Scientist: The starting design is an antibody Fv with these heavy and light chains: VH: EVQLVQSGAEVKKPGESLKISCKGSGYTLTNYFVGWVRQMPGKGLEWMGIIIPNVGYIRYSPSFQGQVTISADKSITTAYLQWSSLKASDTAMYYCARRDDNGLMAYWGQGTLVTVSS VL: DIVMTQTPLSSPVTLGQPASISCRSSQSLQDKYGDYYLSWLQQRPGQPPRLLIYDASNLYSGVPDRFSGSGAGTDFTLKISRVEAEDVGVYYCMQSLQKPYTFGGGTKVEIK

Its target is a putative DNA binding protein from Xenorhabdus bovienii: MNAQRLVAARKARRVSQQELGEALGINPEQAIGRISRYERGVSTPAYKIVRQIAKILNMPSWYFYTEDDDFAEQVLILYRENNPNRLLITKLQEQVQAQEYQEYTDALKEIQKIIGSLKNL

Computed backbone of the complex, before any changes:
Amino acid sequence: MNAQRLVAARKARRVSQQELGEALGINPEQAIGRISRYERGVSTPAYKIVRQIAKILNMPSWYFYTEDDDFAEQVLILYRENNPNRLLITKLQEQVQAQEYQEYTDALKEIQKIIGSLKNL
Amino acid sequence: EVQLVQSGAEVKKPGESLKISCKGSGYTLTNYFVGWVRQMPGKGLEWMGIIIPNVGYIRYSPSFQGQVTISADKSITTAYLQWSSLKASDTAMYYCARRDDNGLMAYWGQGTLVTVSS
Amino acid sequence: DIVMTQTPLSSPVTLGQPASISCRSSQSLQDKYGDYYLSWLQQRPGQPPRLLIYDASNLYSGVPDRFSGSGAGTDFTLKISRVEAEDVGVYYCMQSLQKPYTFGGGTKVEIK
Repeated sequence: MNAQRLVAARKARRVSQQELGEALGINPEQAIGRISRYERGVSTPAYKIVRQIAKILNMPSWYFYTEDDDFAEQVLILYRENNPNRLLITKLQEQVQAQEYQEYTDALKEIQKIIGSLKNL
Repeated sequence: EVQLVQSGAEVKKPGESLKISCKGSGYTLTNYFVGWVRQMPGKGLEWMGIIIPNVGYIRYSPSFQGQVTISADKSITTAYLQWSSLKASDTAMYYCARRDDNGLMAYWGQGTLVTVSS
Repeated sequence: DIVMTQTPLSSPVTLGQPASISCRSSQSLQDKYGDYYLSWLQQRPGQPPRLLIYDASNLYSGVPDRFSGSGAGTDFTLKISRVEAEDVGVYYCMQSLQKPYTFGGGTKVEIK
């Protein structure tokens, strides 16, 4: 998970670390500390937790796994336009994240190909 | 544009149950956070509780814990506030509120006046 | 719980004159990143609350620029540079740093 994406998304939605942690079901006393560790990259949340974060922050889960800012922005455009292929991209990335994190780069390349095909239409 | 439409005014007797609703509409309704606010006659605003239905998160303010039930429908477009047994002290205006896309409490319903009297 | 204390309780103002409303919180409303979780709401007579100011000092979209917010830590101020008839109502500060969210007691602005 890209820790900088978590910070950016949480701040953009004006959700405090306390609020995010509590919404995840973390004890109030531990909420800030655990979210802070995720945001500093000291601890990596499991994909199931990232999906919950995505729901709380109203972001597609794949957003937290993108390293290239231009790529992330273009896939967000498809997401906001309610393009049918956004659901396919989201589902593909969720399947890869649920099974293998080390295949993350390969999944992003496949998604980039899909986006390239949509731009040529 | 996002709109929050609440159910109509209610006149009830003590001991009766009540469920009021808050329906959100708009193509950009992307934040699932819903809060309920009470305003007793001539008084200020009080947060009652908050729900994020897509993750099953509900948090009541301490003075309202066990006094009301906050819920939402499966589509998460409608939130509810419910009493099992109304008291005269429940006479108030009730507002629902939602966050905008930036997490600001910018969307407010028109209010539901609940009057509980013999 | 974070206690929010507003002063004054009532602010009668001559039309066209400034008004100033104070809000004090029982603890800092600033997080580790320096972000503020303080909002100002307006409630006109017979209407629901309306968001005016967020993050202590930022004007919400569609709000006239005669409204301004300032403050830091635990002390915050809402100002109306020139009160108009449509500004009559009750003004609330609200913290959203931690649950339960809490409001100030309200300040009634009225034309004298």

How does the antibody sit on it?

Colleague: It has no reliably predicted position. Every structure and binding outcome here is computed, and none comes from an assay. Residues marked heavy or light are the antibody's, numbered sequentially along each chain.

Scientist: What does heavy glycine 103 to aspartate, in CDR-H3, do?

Colleague: Predicted affinity decreases, so the starting design stays the parent. A flexible residue gives way to a charged one, but neither version has a dependable pose to explain the result.

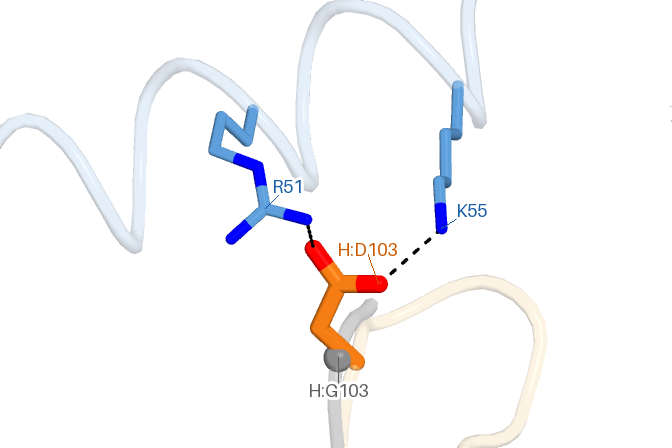
Heavy glycine 103 to aspartate, old binder overlaid on the new pose, with the old side chain gray, the new orange, and target Arg51 and Lys55 blue. Only one of the repeated predictions is pictured each time, with dashes for its possible hydrogen bonds; a bond that most other predictions lack is treated as absent in the text.

Scientist: And light aspartate 31 to serine, in CDR-L1?

Colleague: This mutant is expected to be a weaker binder and is dropped. It removes a negative charge, but with placement still uncertain, no contact accounts for the loss.

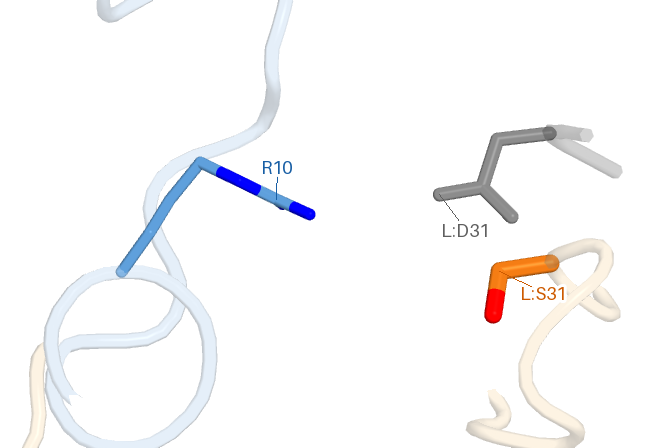
Light aspartate 31 to serine, with target Arg10.

Scientist: What about heavy asparagine 31 to aspartate in CDR-H1, with heavy tyrosine 57 to phenylalanine in CDR-H2?

Colleague: Predicted affinity increases, and this becomes the parent. A credible pose appears: heavy Phe57 rests against target Glu22 and Ala23, while heavy Asp31 grazes target Lys55 and Asn58. A ring without its hydroxyl may suit that helical surface, and the acid may complement the lysine, but neither mutation is tested alone.

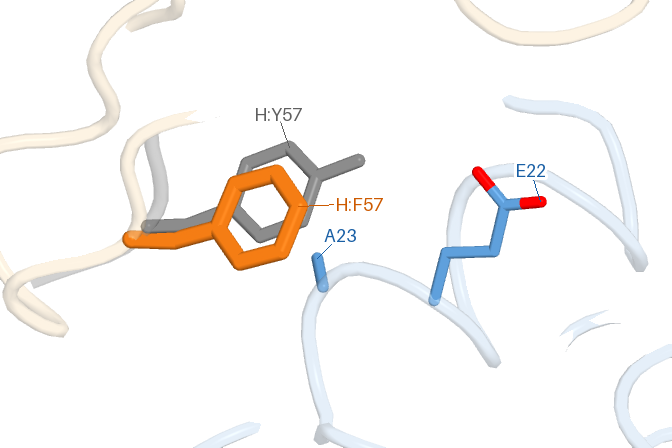
Heavy tyrosine 57 to phenylalanine, with target Glu22 and Ala23.

Scientist: How does heavy leucine 104 to phenylalanine in CDR-H3 fare with light lysine 32 to leucine in CDR-L1?

Colleague: Predicted affinity decreases sharply, so the parent stands. There, heavy Leu104 lies against target Arg14, and light Lys32 hydrogen-bonds to target Ser36, despite the like charge of target Arg40 nearby. The mutant cannot be placed reliably. Leucine cannot make that side-chain bond, and phenylalanine may be too bulky; either could matter.

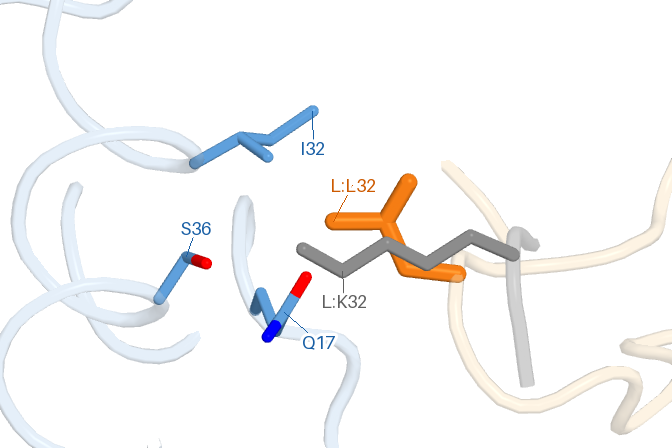
Light lysine 32 to leucine, with target Gln17, Ile32 and Ser36.

Scientist: What happens with light tyrosine 101 to arginine, in CDR-L3?

Colleague: Predicted affinity is essentially unchanged, and the parent is kept. The tyrosine packs against and hydrogen-bonds to target Glu19. Arginine forms a salt bridge there instead, but heavy Arg99 loses its own bridge to that glutamate, so gain and loss may cancel.

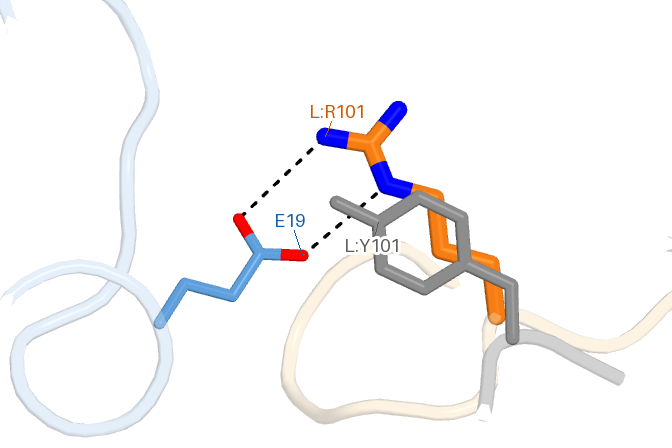
Light tyrosine 101 to arginine, with target Glu19.

Scientist: And heavy asparagine 102 to tryptophan in CDR-H3, plus light tyrosine 54 to tryptophan in the framework?

Colleague: A weaker binder is expected, so neither is retained. In the parent, heavy Asn102 makes a backbone hydrogen bond to target Arg14, and light Tyr54 leans on the same residue. The mutant's pose is uncertain; perhaps the larger rings crowd that arginine.

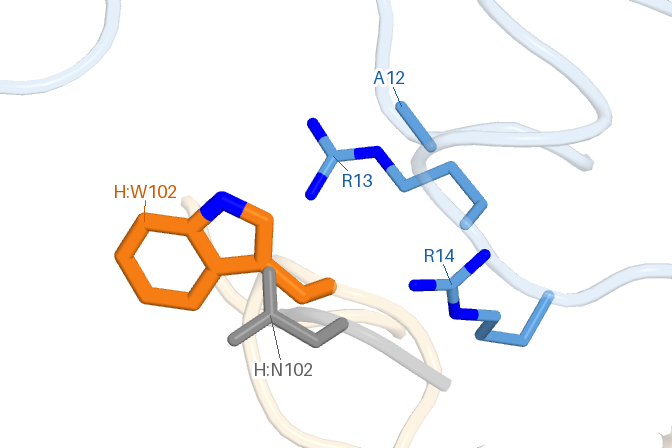
Heavy asparagine 102 to tryptophan, with target Ala12, Arg13 and Arg14.

Scientist: What about heavy arginine 99 to aspartate in CDR-H3, with light lysine 32 to serine?

Colleague: Predicted affinity decreases greatly, leaving the parent in place. Heavy Arg99 bridges to target Glu19, which aspartate would probably repel, and serine may be too short to reach target Ser36 as the lysine does. Without a trustworthy mutant pose, both remain inferences.

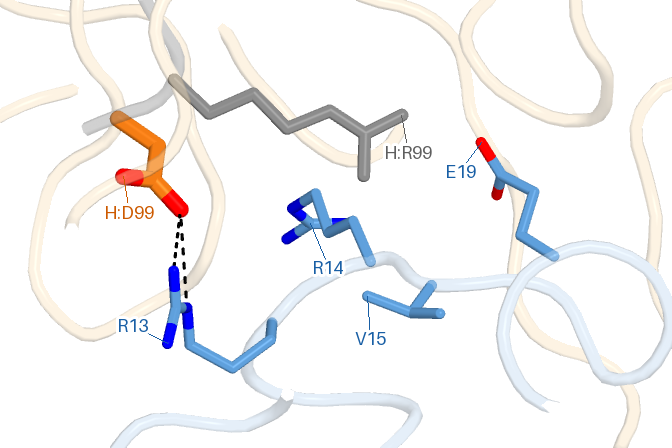
Heavy arginine 99 to aspartate, with target Arg13, Arg14, Val15 and Glu19.

Scientist: How about light tyrosine 37 to leucine in CDR-L1, and light aspartate 55 to tyrosine in CDR-L2?

Colleague: The mutant is expected to be a much weaker binder and is discarded. The parent's light Tyr37 sits against target Ser16, while light Asp55 packs and forms a salt bridge with target Arg14. The mutant has no clear placement, plausibly from losing that charge pairing, the ring's packing, or both.

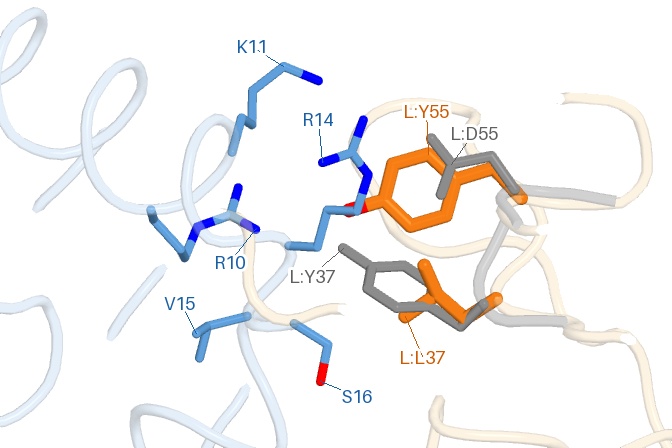
Light aspartate 55 to tyrosine and tyrosine 37 to leucine, overlaid on the parent's pose, with target Arg10, Lys11, Arg14, Val15 and Ser16.

Scientist: What comes of heavy arginine 99 to serine with heavy asparagine 102 to tyrosine?

Colleague: A large decrease in predicted affinity, so the parent carries on. Serine cannot replace the salt bridge to target Glu19, and tyrosine might disturb the backbone bond to target Arg14. The pose is too doubtful to tell which matters.

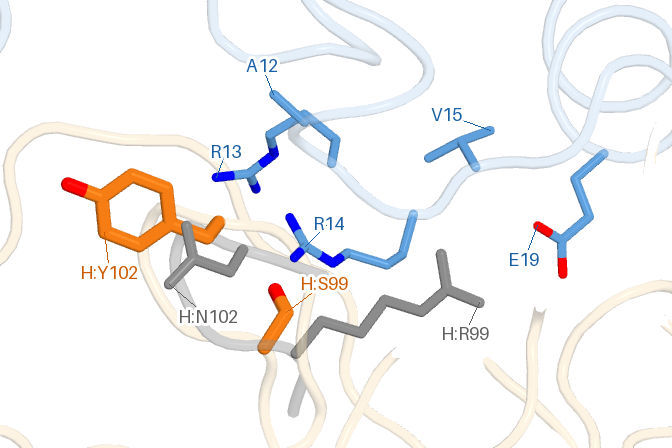
Heavy asparagine 102 to tyrosine and arginine 99 to serine, with target Ala12 through Val15 and Glu19.

Scientist: And light serine 96 to threonine with light tyrosine 101 to lysine, both in CDR-L3?

Colleague: Predicted affinity decreases, and both are dropped. Light Ser96 only brushes target Glu19, whereas light Tyr101 packs and hydrogen-bonds there. Lysine could in principle pair with the glutamate, but no reliable pose emerges. Since arginine is tolerated at light 101, losing the ring need not be the cause.

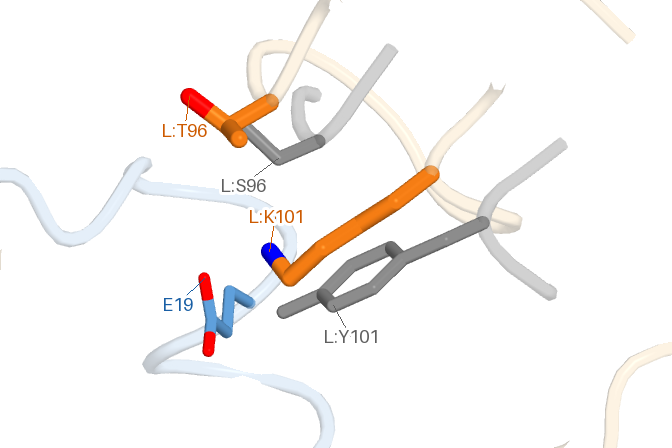
Light tyrosine 101 to lysine and serine 96 to threonine, with target Glu19.

Scientist: What does light lysine 99 to glutamine, in CDR-L3, do?

Colleague: Predicted affinity increases greatly, making this the parent. Lysine's packing and salt bridge with target Glu19 give way to a hydrogen bond, which alone doesn't explain the gain. Heavy Arg99 already pairs with that glutamate, so another positive charge may cost more to strip of water than it returns.

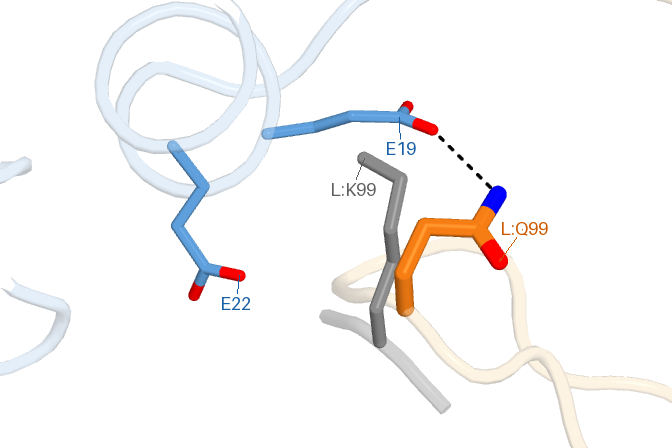
Light lysine 99 to glutamine, with target Glu19 and Glu22.

Scientist: How about heavy arginine 99 to threonine and heavy aspartate 101 to leucine, in CDR-H3?

Colleague: That is expected to be a weaker binder, so the parent stays. Heavy Thr99 loses the bridge to target Glu19 and finds no lasting contact, while heavy Leu101 keeps the backbone hydrogen bond to target Arg13. The missing bridge is a likely cause, though removing the aspartate may contribute.

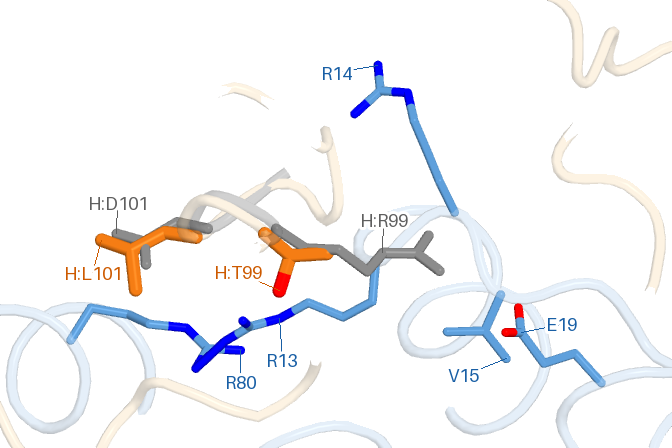
Heavy aspartate 101 to leucine and arginine 99 to threonine, with target Arg13, Arg14, Val15, Glu19 and Arg80.

Scientist: And heavy asparagine 102 to aspartate with light glutamine 99 to leucine?

Colleague: A stronger binder is expected, and both enter the parent. Heavy Asp102 keeps the backbone bond to target Arg14 and adds a salt bridge to target Arg80. Light Leu99 trades the hydrogen bond to target Glu19 for packing against target Glu19 and Glu22, presumably along their carbon stems. Elsewhere, heavy Arg98 gains a bridge to target Glu81, and heavy Asp101 hydrogen-bonds to that glutamate's backbone, although this brings like charges close. The credit cannot be divided between the mutations.

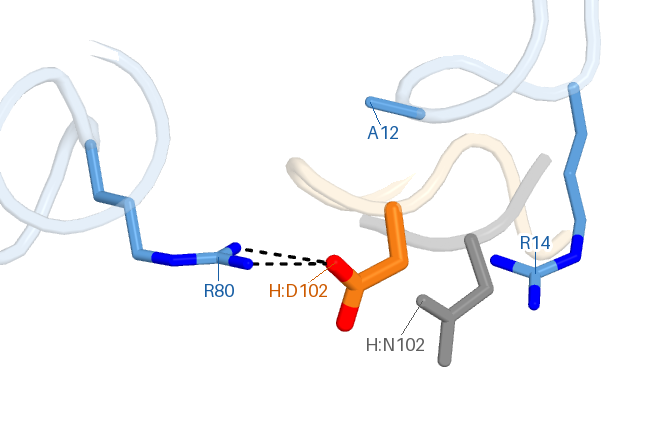
Heavy asparagine 102 to aspartate, with target Ala12, Arg14 and Arg80.

Scientist: What about light glutamine 98 to leucine, in CDR-L3?

Colleague: Predicted affinity holds about level, so the parent remains. Leucine packs against target Gln18, which the glutamine only skims, and light Leu99 gains a backbone bond to it. However, heavy Tyr27 leaves target Asn82, and heavy Arg98 and Asp101 lose their bridge and hydrogen bond to target Glu81. These shifts seem to offset each other.

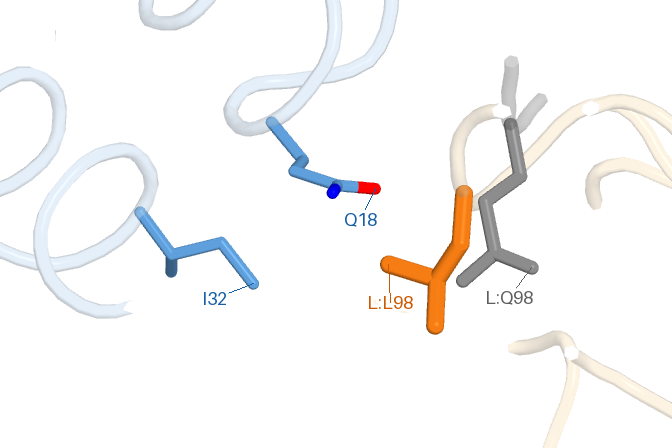
Light glutamine 98 to leucine, with target Gln18 and Ile32.

Scientist: Which design is best overall?

Colleague: The predictions favor this one: VH: EVQLVQSGAEVKKPGESLKISCKGSGYTLTDYFVGWVRQMPGKGLEWMGIIIPNVGFIRYSPSFQGQVTISADKSITTAYLQWSSLKASDTAMYYCARRDDDGLMAYWGQGTLVTVSS VL: DIVMTQTPLSSPVTLGQPASISCRSSQSLQDKYGDYYLSWLQQRPGQPPRLLIYDASNLYSGVPDRFSGSGAGTDFTLKISRVEAEDVGVYYCMQSLQLPYTFGGGTKVEIK

It carries heavy asparagine 31 to aspartate, tyrosine 57 to phenylalanine and asparagine 102 to aspartate, plus light lysine 99 to leucine, by way of glutamine. It is expected to be a much stronger binder than the start, with a confidently modelled interface.

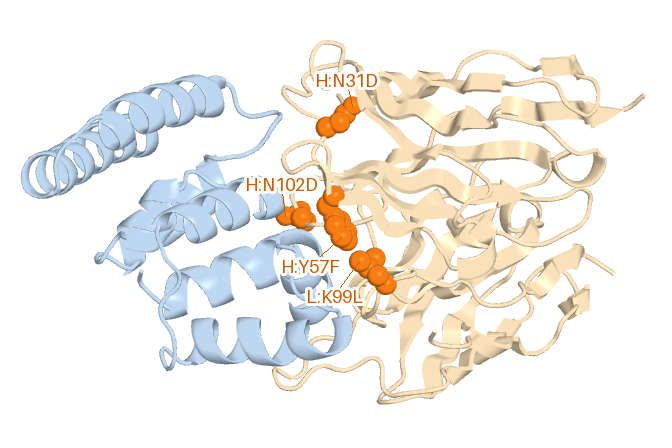
The final complex, target pale blue and antibody pale orange, with side chains that differ from the start as orange spheres.

Scientist: So what does this target want from a binder?

Colleague: The predictions favor matched charges surrounded by packing. Target Arg14 takes an acid at light 55, with light Tyr54 and heavy Leu104 alongside. Target Glu19 takes arginine at heavy 99, a bonding partner such as tyrosine at light 101, and an uncharged residue at light 99. Heavy Phe57 and Arg59 meet target Glu22, while a small acid at heavy 102 and heavy Arg98 reach target Arg80 and Glu81.

The predictions disfavor lysine at light 99 most clearly. They also argue against removing heavy Arg99 or light Lys32, or putting larger rings around target Arg14, though those lessons come only from paired mutations.